The target is a NUMOD4 motif from Enterobacteriaceae, possibly one domain of a larger protein.

Target sequence: MKFLPVVGWEGIYQVNECGDVISLPRVILRRDGTKQRFNGGPLKQFLNTNGYCVVRLSDASNGRREIARVHRLVQKHFYRILMVSPR

The binder is a nanobody, with this starting sequence: QVQLQESGGGLVQAGGSLRLSCAASGTTLSIYVMGWYRQAPGKQREWVAGISGDGTTQYADFVKGRFTISRDNAKNTVFLQMNSLKPEDTAVYYCNRPGPPFGPYGSPWGKGTQVTVSS

Predicted starting complex, target first:
Amino acid sequence: MKFLPVVGWEGIYQVNECGDVISLPRVILRRDGTKQRFNGGPLKQFLNTNGYCVVRLSDASNGRREIARVHRLVQKHFYRILMVSPR
Amino acid sequence: QVQLQESGGGLVQAGGSLRLSCAASGTTLSIYVMGWYRQAPGKQREWVAGISGDGTTQYADFVKGRFTISRDNAKNTVFLQMNSLKPEDTAVYYCNRPGPPFGPYGSPWGKGTQVTVSS
């Protein structure tokens, strides 16, 4: 399945049409001059209190953090405005 | 691509127990939320229970106290222990990844496993 950048998290995370979310390998130079290496790999998914699947997204370069619903990450690339009603 | 195979169904008398299994290939289940669903003849498929990658569980109101979802990461398998079964639990049971309405776009359903509870 094709992976596309998570909208707003380009270069850090990708998502495919089945809802797999991955982090990309990258190296960040920390403010103290040390390197922080991220090997990448699939993100663990969690149930929130409302029963939605979520992932925890972060960008160590700027401290940005977000808990994102997986279906919304998929929807920005792979859903059309058409309604889908599988039975 | 993930493939899921449900098993462990059968015919059981009311009050009895069954243990359903969901074996996966093509992925490591421990990174996903997994769910059990059921569909009785003429009814819509309904969510039964879910388990997060960290082991947190949730249950539909109608099954709390009777069913237990669990996972064995070494076997890449999710289970549903069903106790105190009632005739209204008769259905085909499926496992899948949760999402609207039946999982993320492109997620396949397995064949399911039939559970039949006689009075």

The site on the target spans the strands and loops from Pro42 to Cys53, together with Met1, Cys18 to Asp20, and the helical residues Val70, His71 and Leu82. Numbering runs sequentially along each chain and follows no antibody scheme. All structures and changes in binding are computed, with nothing measured. Each trial mutates the nanobody's binding loops (CDR1, CDR2 or CDR3) and is compared with the template, the best design so far.

Would glycine 53 to leucine help or hurt the interaction with the target? Hurt, by the prediction. This CDR2 position trades flexibility for a branched hydrophobic side chain. Neither the starting design nor the variant can be placed reliably on the target, so no contact explains the loss.

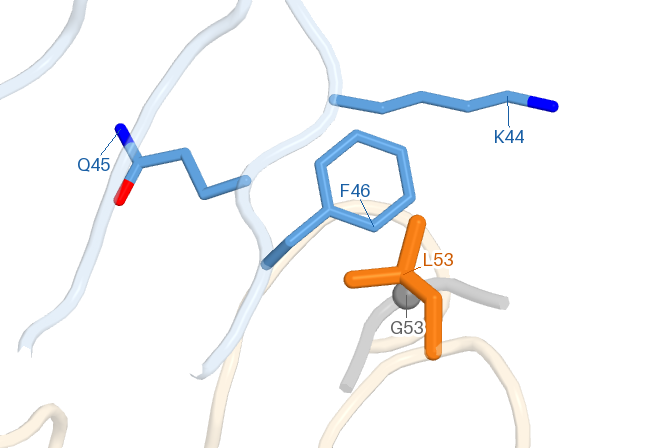
Glycine 53 to leucine near target Lys44, Gln45 and Phe46, with the old residue in gray, the new in orange and the target's in blue. In every panel, a dashed line is a polar contact in that particular model; the text follows the consensus of the predictions, so the two can differ.

Does serine 52 to lysine reduce how well the binder holds onto the target? Yes, the predicted hold is reduced. A short hydroxyl side chain in CDR2 becomes long and positively charged, but without a trustworthy pose we cannot tell whether size or charge matters.

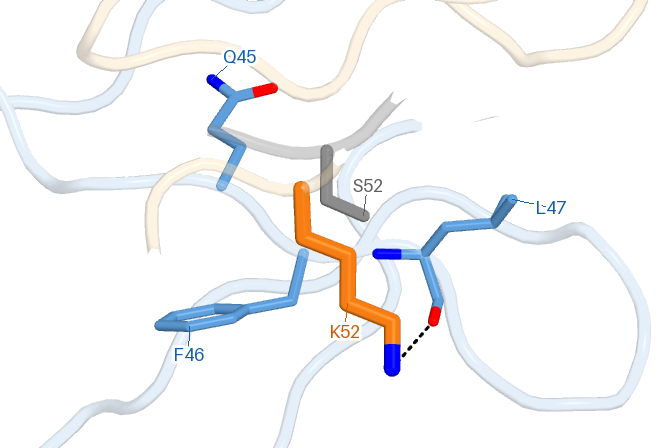
Serine 52 to lysine near target Gln45, Phe46 and Leu47.

Is binding enhanced by glutamine 58 to asparagine with arginine 97 to tyrosine? No, predicted binding is diminished. CDR2 gets a shorter amide, and CDR3 exchanges a positive charge for an aromatic ring. The pose remains uncertain, and the two effects cannot be separated.

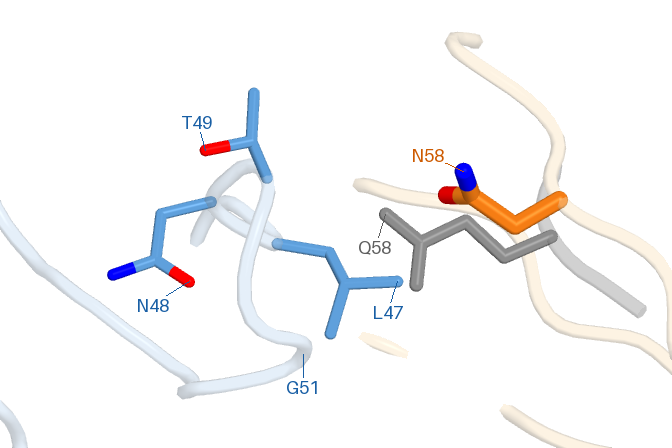
Glutamine 58 to asparagine near target Leu47, Asn48, Thr49 and Gly51.

Do isoleucine 31 to threonine and phenylalanine 102 to leucine weaken binding? No, modelled binding looks about the same. CDR1 becomes more polar and CDR3 loses a ring, with no dependable contacts to compare. The template stays as it is.

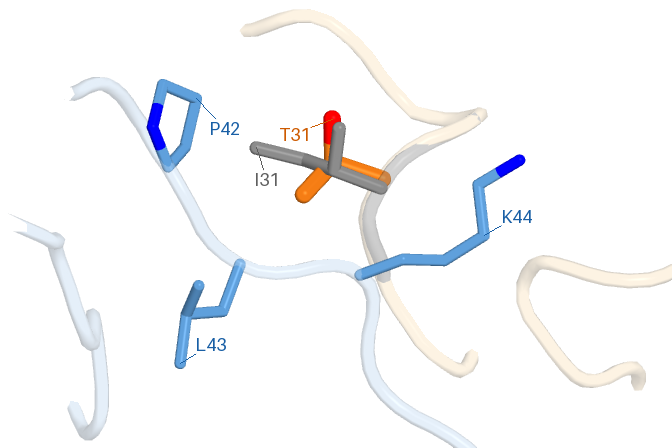
Isoleucine 31 to threonine near target Pro42, Leu43 and Lys44.

Would valine 33 to isoleucine with glycine 106 to tyrosine help or hurt? The pair is expected to hurt. Both add bulk, a little in CDR1 and much more in CDR3, but the binder's placement is still too doubtful to suggest a cause.

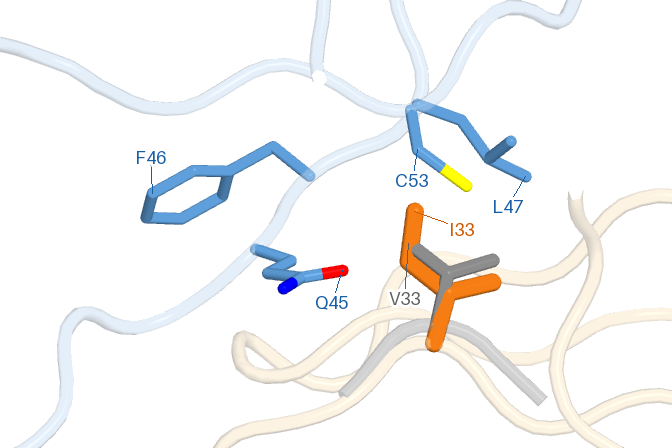
Valine 33 to isoleucine near target Gln45, Phe46, Leu47 and Cys53.

Do threonine 28 to serine and glycine 106 to alanine loosen the binder's hold? No, the computed hold becomes firmer, and this variant becomes the template. A credible pose now appears, in which Ser28 in CDR1 makes no lasting contact and Ala106 in CDR3 just grazes target Cys18. So little contact hardly explains the gain, though either mutation might influence loop shape.

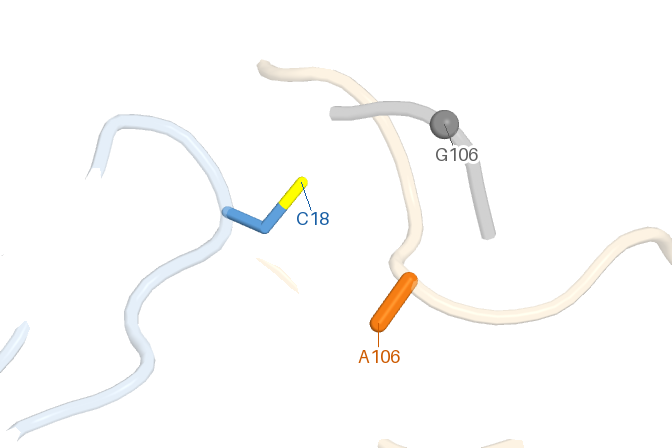
Glycine 106 to alanine near target Cys18, with the old binder laid onto the new pose.

Is binding enhanced by valine 33 to isoleucine with glycine 53 to leucine? No, it is predicted to be greatly diminished. In the template, Val33 nestles against target Gln45, Phe46, Leu47 and Cys53, while Gly53 brushes target Gln45. The variant has no reliable pose, perhaps because one or both larger side chains crowd this stretch.

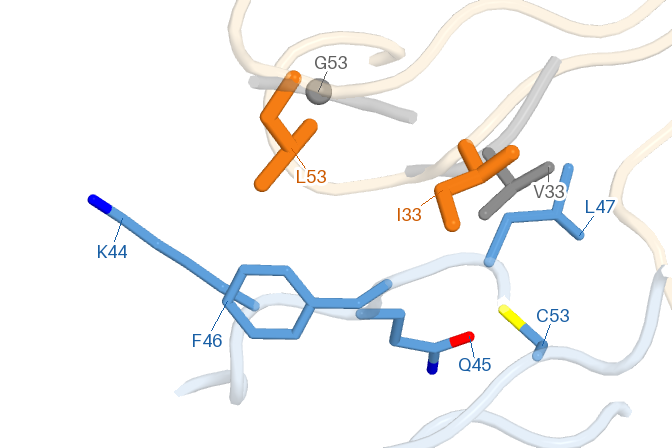
Valine 33 to isoleucine and glycine 53 to leucine near target Lys44 to Leu47 and Cys53.

Do serine 52 to arginine and glycine 99 to asparagine weaken binding? Yes, severely in the prediction. The binder's Ser52 rests on target Phe46 and hydrogen bonds to the backbone of Leu47, whereas Gly99 in CDR3 has no consistent partner. The variant cannot be placed with confidence. Arginine may be too long for the serine's space, although the asparagine could also contribute.

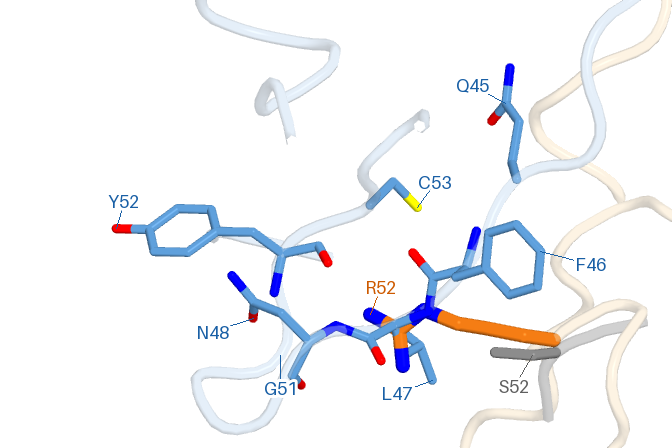
Serine 52 to arginine near target Gln45 to Asn48 and Gly51 to Cys53, with the variant laid onto the earlier design's pose.

Would valine 33 to asparagine with phenylalanine 102 to tryptophan help or hurt? Hurt badly, as modelled, and the pose becomes uncertain. Val33 lies against target Gln45, Phe46, Leu47 and Cys53, a largely nonpolar patch that plausibly suits an amide poorly. Phe102 only skims target Ile81 and Leu82, but a larger ring there may share the blame.

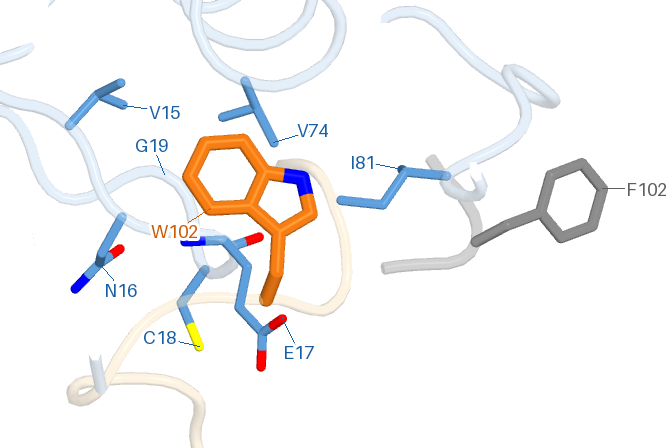
Phenylalanine 102 to tryptophan near target Val15 to Gly19, Val74 and Ile81, with the variant laid onto the earlier design's pose.

Do glutamine 58 to lysine and glycine 99 to leucine reduce the hold on the target? No, the predicted hold is firmer, and both mutations join the template. Lys58 keeps the glutamine's packing against target Leu47 but gives up its hydrogen bonds to the backbone of Asn48, Thr49 and Gly51. Leu99, like the glycine, finds no steady partner.

The binder also shifts. Its Arg97 gains a hydrogen bond to the backbone of target Cys18, while its Trp47 and Pro104 leave target Arg87 and Glu17, respectively. The benefit may lie in this repositioning, since the local contacts do not account for it.

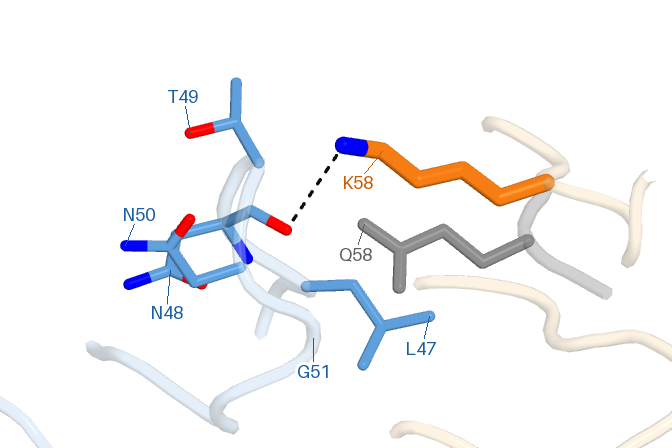
Glutamine 58 to lysine near target Leu47 to Gly51.

Is binding enhanced by leucine 99 to methionine with proline 104 to tyrosine? No, computed binding is diminished. Neither original CDR3 residue has a steady contact. In a shifted pose, Met99 meets target Cys18 and Gly19, while Tyr104 hydrogen bonds to the backbone of target Glu17 and leans on Cys18 and Leu82. The binder's Pro101 also reaches target Tyr52. These additions leave the loss unexplained: more contacts need not mean a better design.

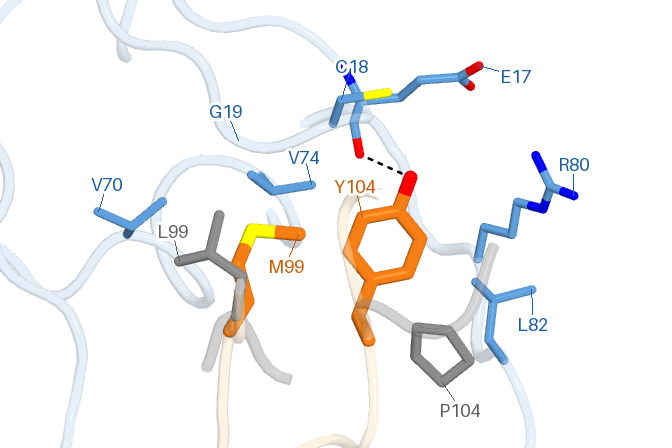
Leucine 99 to methionine and proline 104 to tyrosine near target Glu17, Cys18, Gly19, Val70 and Leu82.

Do isoleucine 31 to alanine and proline 101 to methionine weaken binding? Yes, predicted binding falls sharply. Ile31 packs against target Pro42 and Lys44 and shares a backbone hydrogen bond with Gln45, while Pro101 lightly touches target His71 and Met83. No dependable pose survives. Alanine would offer less packing surface and methionine could loosen CDR3, so either may be responsible.

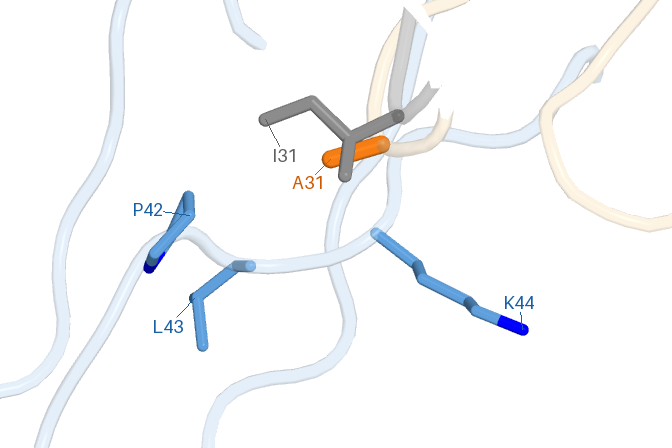
Isoleucine 31 to alanine near target Pro42, Leu43 and Lys44.

Would glycine 53 to serine help or hurt the interaction? It is predicted to help, and it enters the template. The glycine's backbone hydrogen bond with target Gln45 is preserved, and the serine hydroxyl adds a bond to that same residue's backbone. A small polar group seems able to reinforce the existing pairing without crowding it.

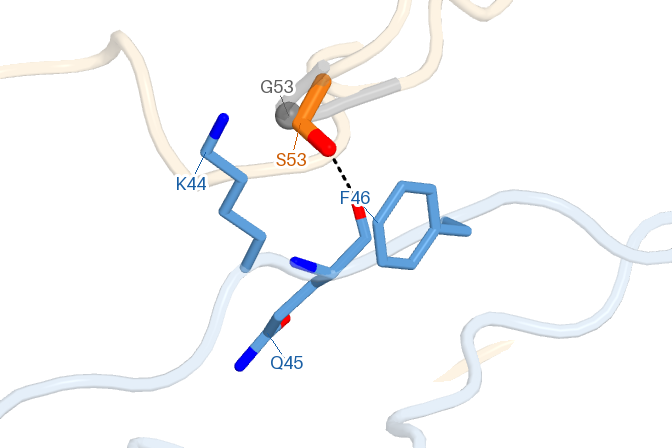
Glycine 53 to serine near target Lys44, Gln45 and Phe46.

Does serine 53 to tyrosine reduce the binder's hold? Yes, the modelled hold is greatly reduced. The ring settles against target Lys44 and Phe46, but the hydrogen bonds to Gln45 disappear, and the binder's Ser52 and Asp54 both lose their packing on Phe46. Together with the earlier leucine, this suggests that bulk here disrupts the close fit of CDR2.

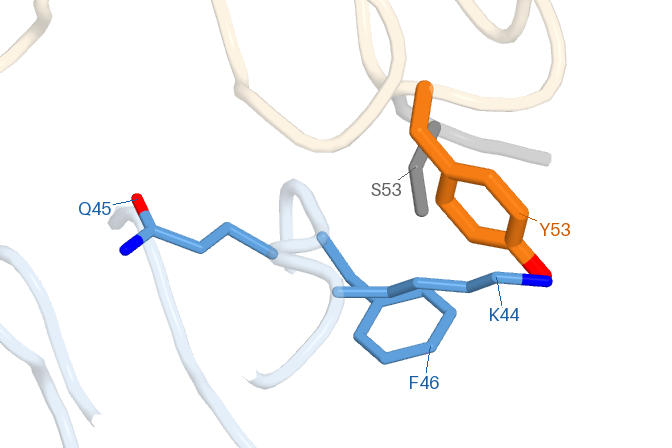
Serine 53 to tyrosine near target Lys44, Gln45 and Phe46.

Is binding enhanced by lysine 58 to threonine with alanine 106 to methionine? No, it is expected to be diminished. In the current template, Lys58 lies along target Leu47 and Gly51 and hydrogen bonds to the backbone of Thr49, whereas threonine scarcely reaches Leu47. Met106 grazes target Cys18, where the alanine now has no steady contact. Lost reach at position 58 is a plausible cause, though it is not tested alone.

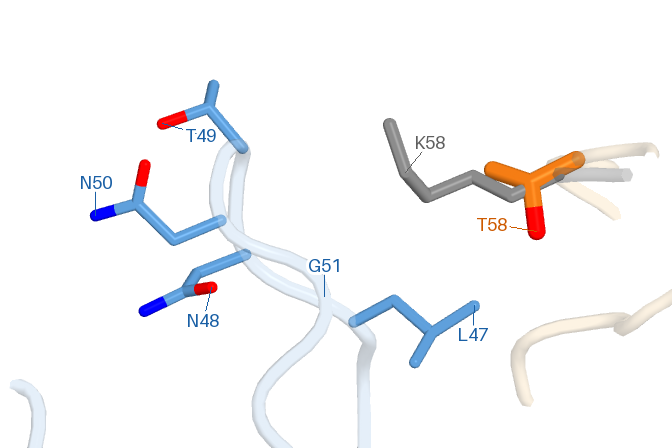
Lysine 58 to threonine near target Leu47 to Gly51.

Do proline 100 to threonine and proline 104 to leucine weaken binding? No, they strengthen predicted binding, and both are kept. Pro100 has no stable contact, but Thr100 packs against target Tyr52 and His71. Pro104, which in this template sits on target Cys18, Gly19 and Val70, gives way to a leucine against His71 and Ile81.

As the pose shifts, Leu99 forms a backbone hydrogen bond with target Cys53, and the binder's Gln1 and Ser53 meet target Cys18 and Lys44, respectively. In exchange, Lys58 loses its packing on target Gly51, Pro98 its packing on Cys53, and Pro101 its backbone's hydrogen bond to His71. Proline restricts the backbone, so replacing the pair may let CDR3 settle into a better fit.

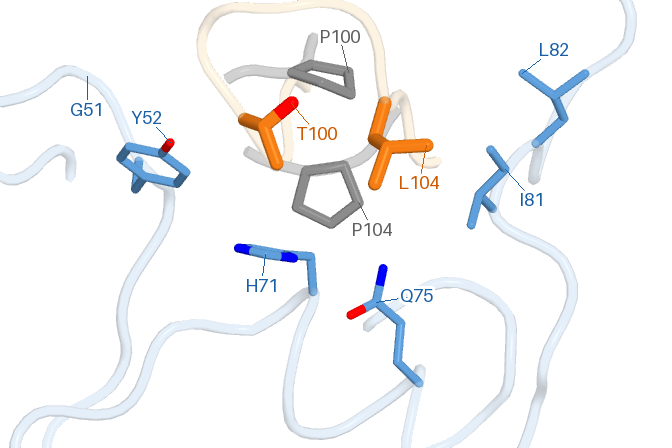
Proline 100 to threonine and proline 104 to leucine near target Tyr52, His71, Ile81 and Leu82, with the old binder laid onto the new pose.

Would serine 52 to glycine with proline 98 to leucine help or hurt? Help, according to the prediction, and the template takes both. Gly52 gives up the serine's packing on target Phe46 and its hydrogen bond to Leu47, merely brushing Gln45 and Leu47. In CDR3, Leu98 lightly touches target Leu47, Gly51 and Cys53, where proline grazes only Cys53.

Elsewhere, Lys58 gains packing along target Thr49, Asn50 and Gly51, while Gln1 and Ser53 lose theirs on target Cys18 and Lys44. Added backbone freedom may improve the overall fit, but neither mutation can be credited alone.

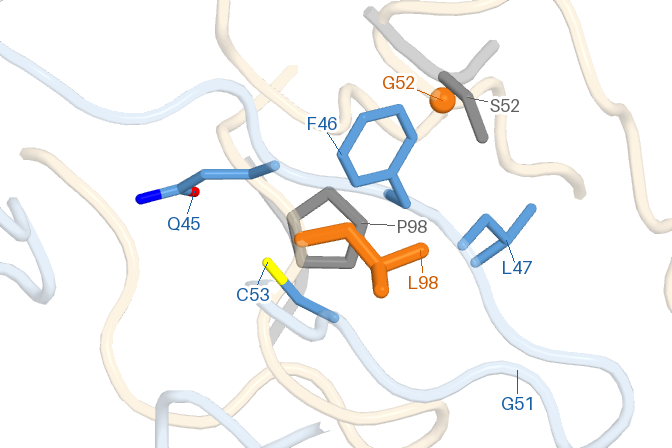
Serine 52 to glycine and proline 98 to leucine near target Gln45 to Leu47, Gly51 and Cys53.

Do glycine 52 to arginine and threonine 57 to alanine reduce the hold on the target? Yes, the predicted hold drops steeply. Both original CDR2 residues lightly touch target Leu47, and Gly52 also touches Gln45, but the variant has no trustworthy pose. Crowding at position 52 would fit the earlier lysine and arginine results, although the alanine's share is unknown.

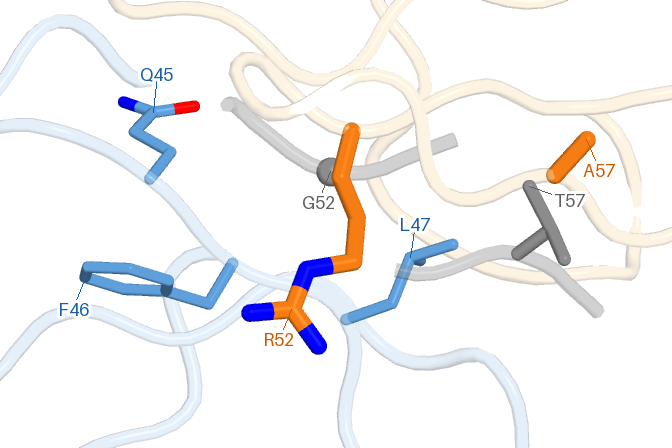
Glycine 52 to arginine and threonine 57 to alanine near target Gln45, Phe46 and Leu47.

The best design overall carries Ser28, Gly52, Ser53, Lys58, Leu98, Leu99, Thr100, Leu104 and Ala106. It is predicted to bind far better than the start, and its interface is modelled with confidence.

Final sequence: QVQLQESGGGLVQAGGSLRLSCAASGTSLSIYVMGWYRQAPGKQREWVAGIGSDGTTKYADFVKGRFTISRDNAKNTVFLQMNSLKPEDTAVYYCNRLLTPFGLYASPWGKGTQVTVSS

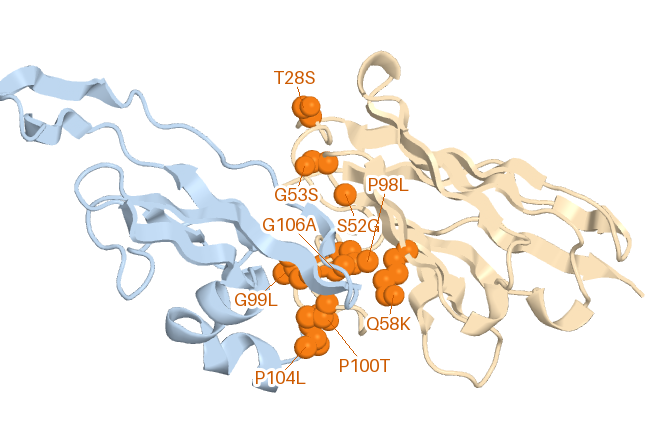
The whole final complex, with the target in pale blue, the binder in pale orange and the side chains that differ from the start as orange spheres.

What, then, does this target want from a binder? The predictions favor a close fit along target Pro42 to Cys53, combining nonpolar packing with hydrogen bonds to the backbone. In CDR1, that means branched hydrophobic residues: Ile31 against target Pro42 and Lys44, and Val33 against Gln45 to Leu47 and Cys53. In CDR2, they favor a tiny residue at 52, a small hydroxyl at 53 to bond with target Gln45, and a long lysine at 58 to reach Thr49 to Gly51, with the binder's Asp54 resting on target Phe46.

In CDR3, the favored design keeps the positive Arg97, which bonds to the backbone of target Cys18 and Gly19 and forms a salt bridge with Asp20, itself hydrogen bonded by Tyr32 of CDR1. Moderately sized, uncharged side chains supply the rest: Leu99 on target Cys53 and Val70, Thr100 on Tyr52 and His71, Pro101 on Gly51 and Tyr52, and Leu104 on Leu82. Replacing the prolines at 98, 100 and 104 with leucine, threonine and leucine is favored, though only paired mutations support this.

The predictions argue most clearly against bulk at binder position 53 and long, positive side chains at 52. With less certainty, they discourage replacing Val33 or Arg97, trimming Ile31 to alanine, or shortening the side chain at 58.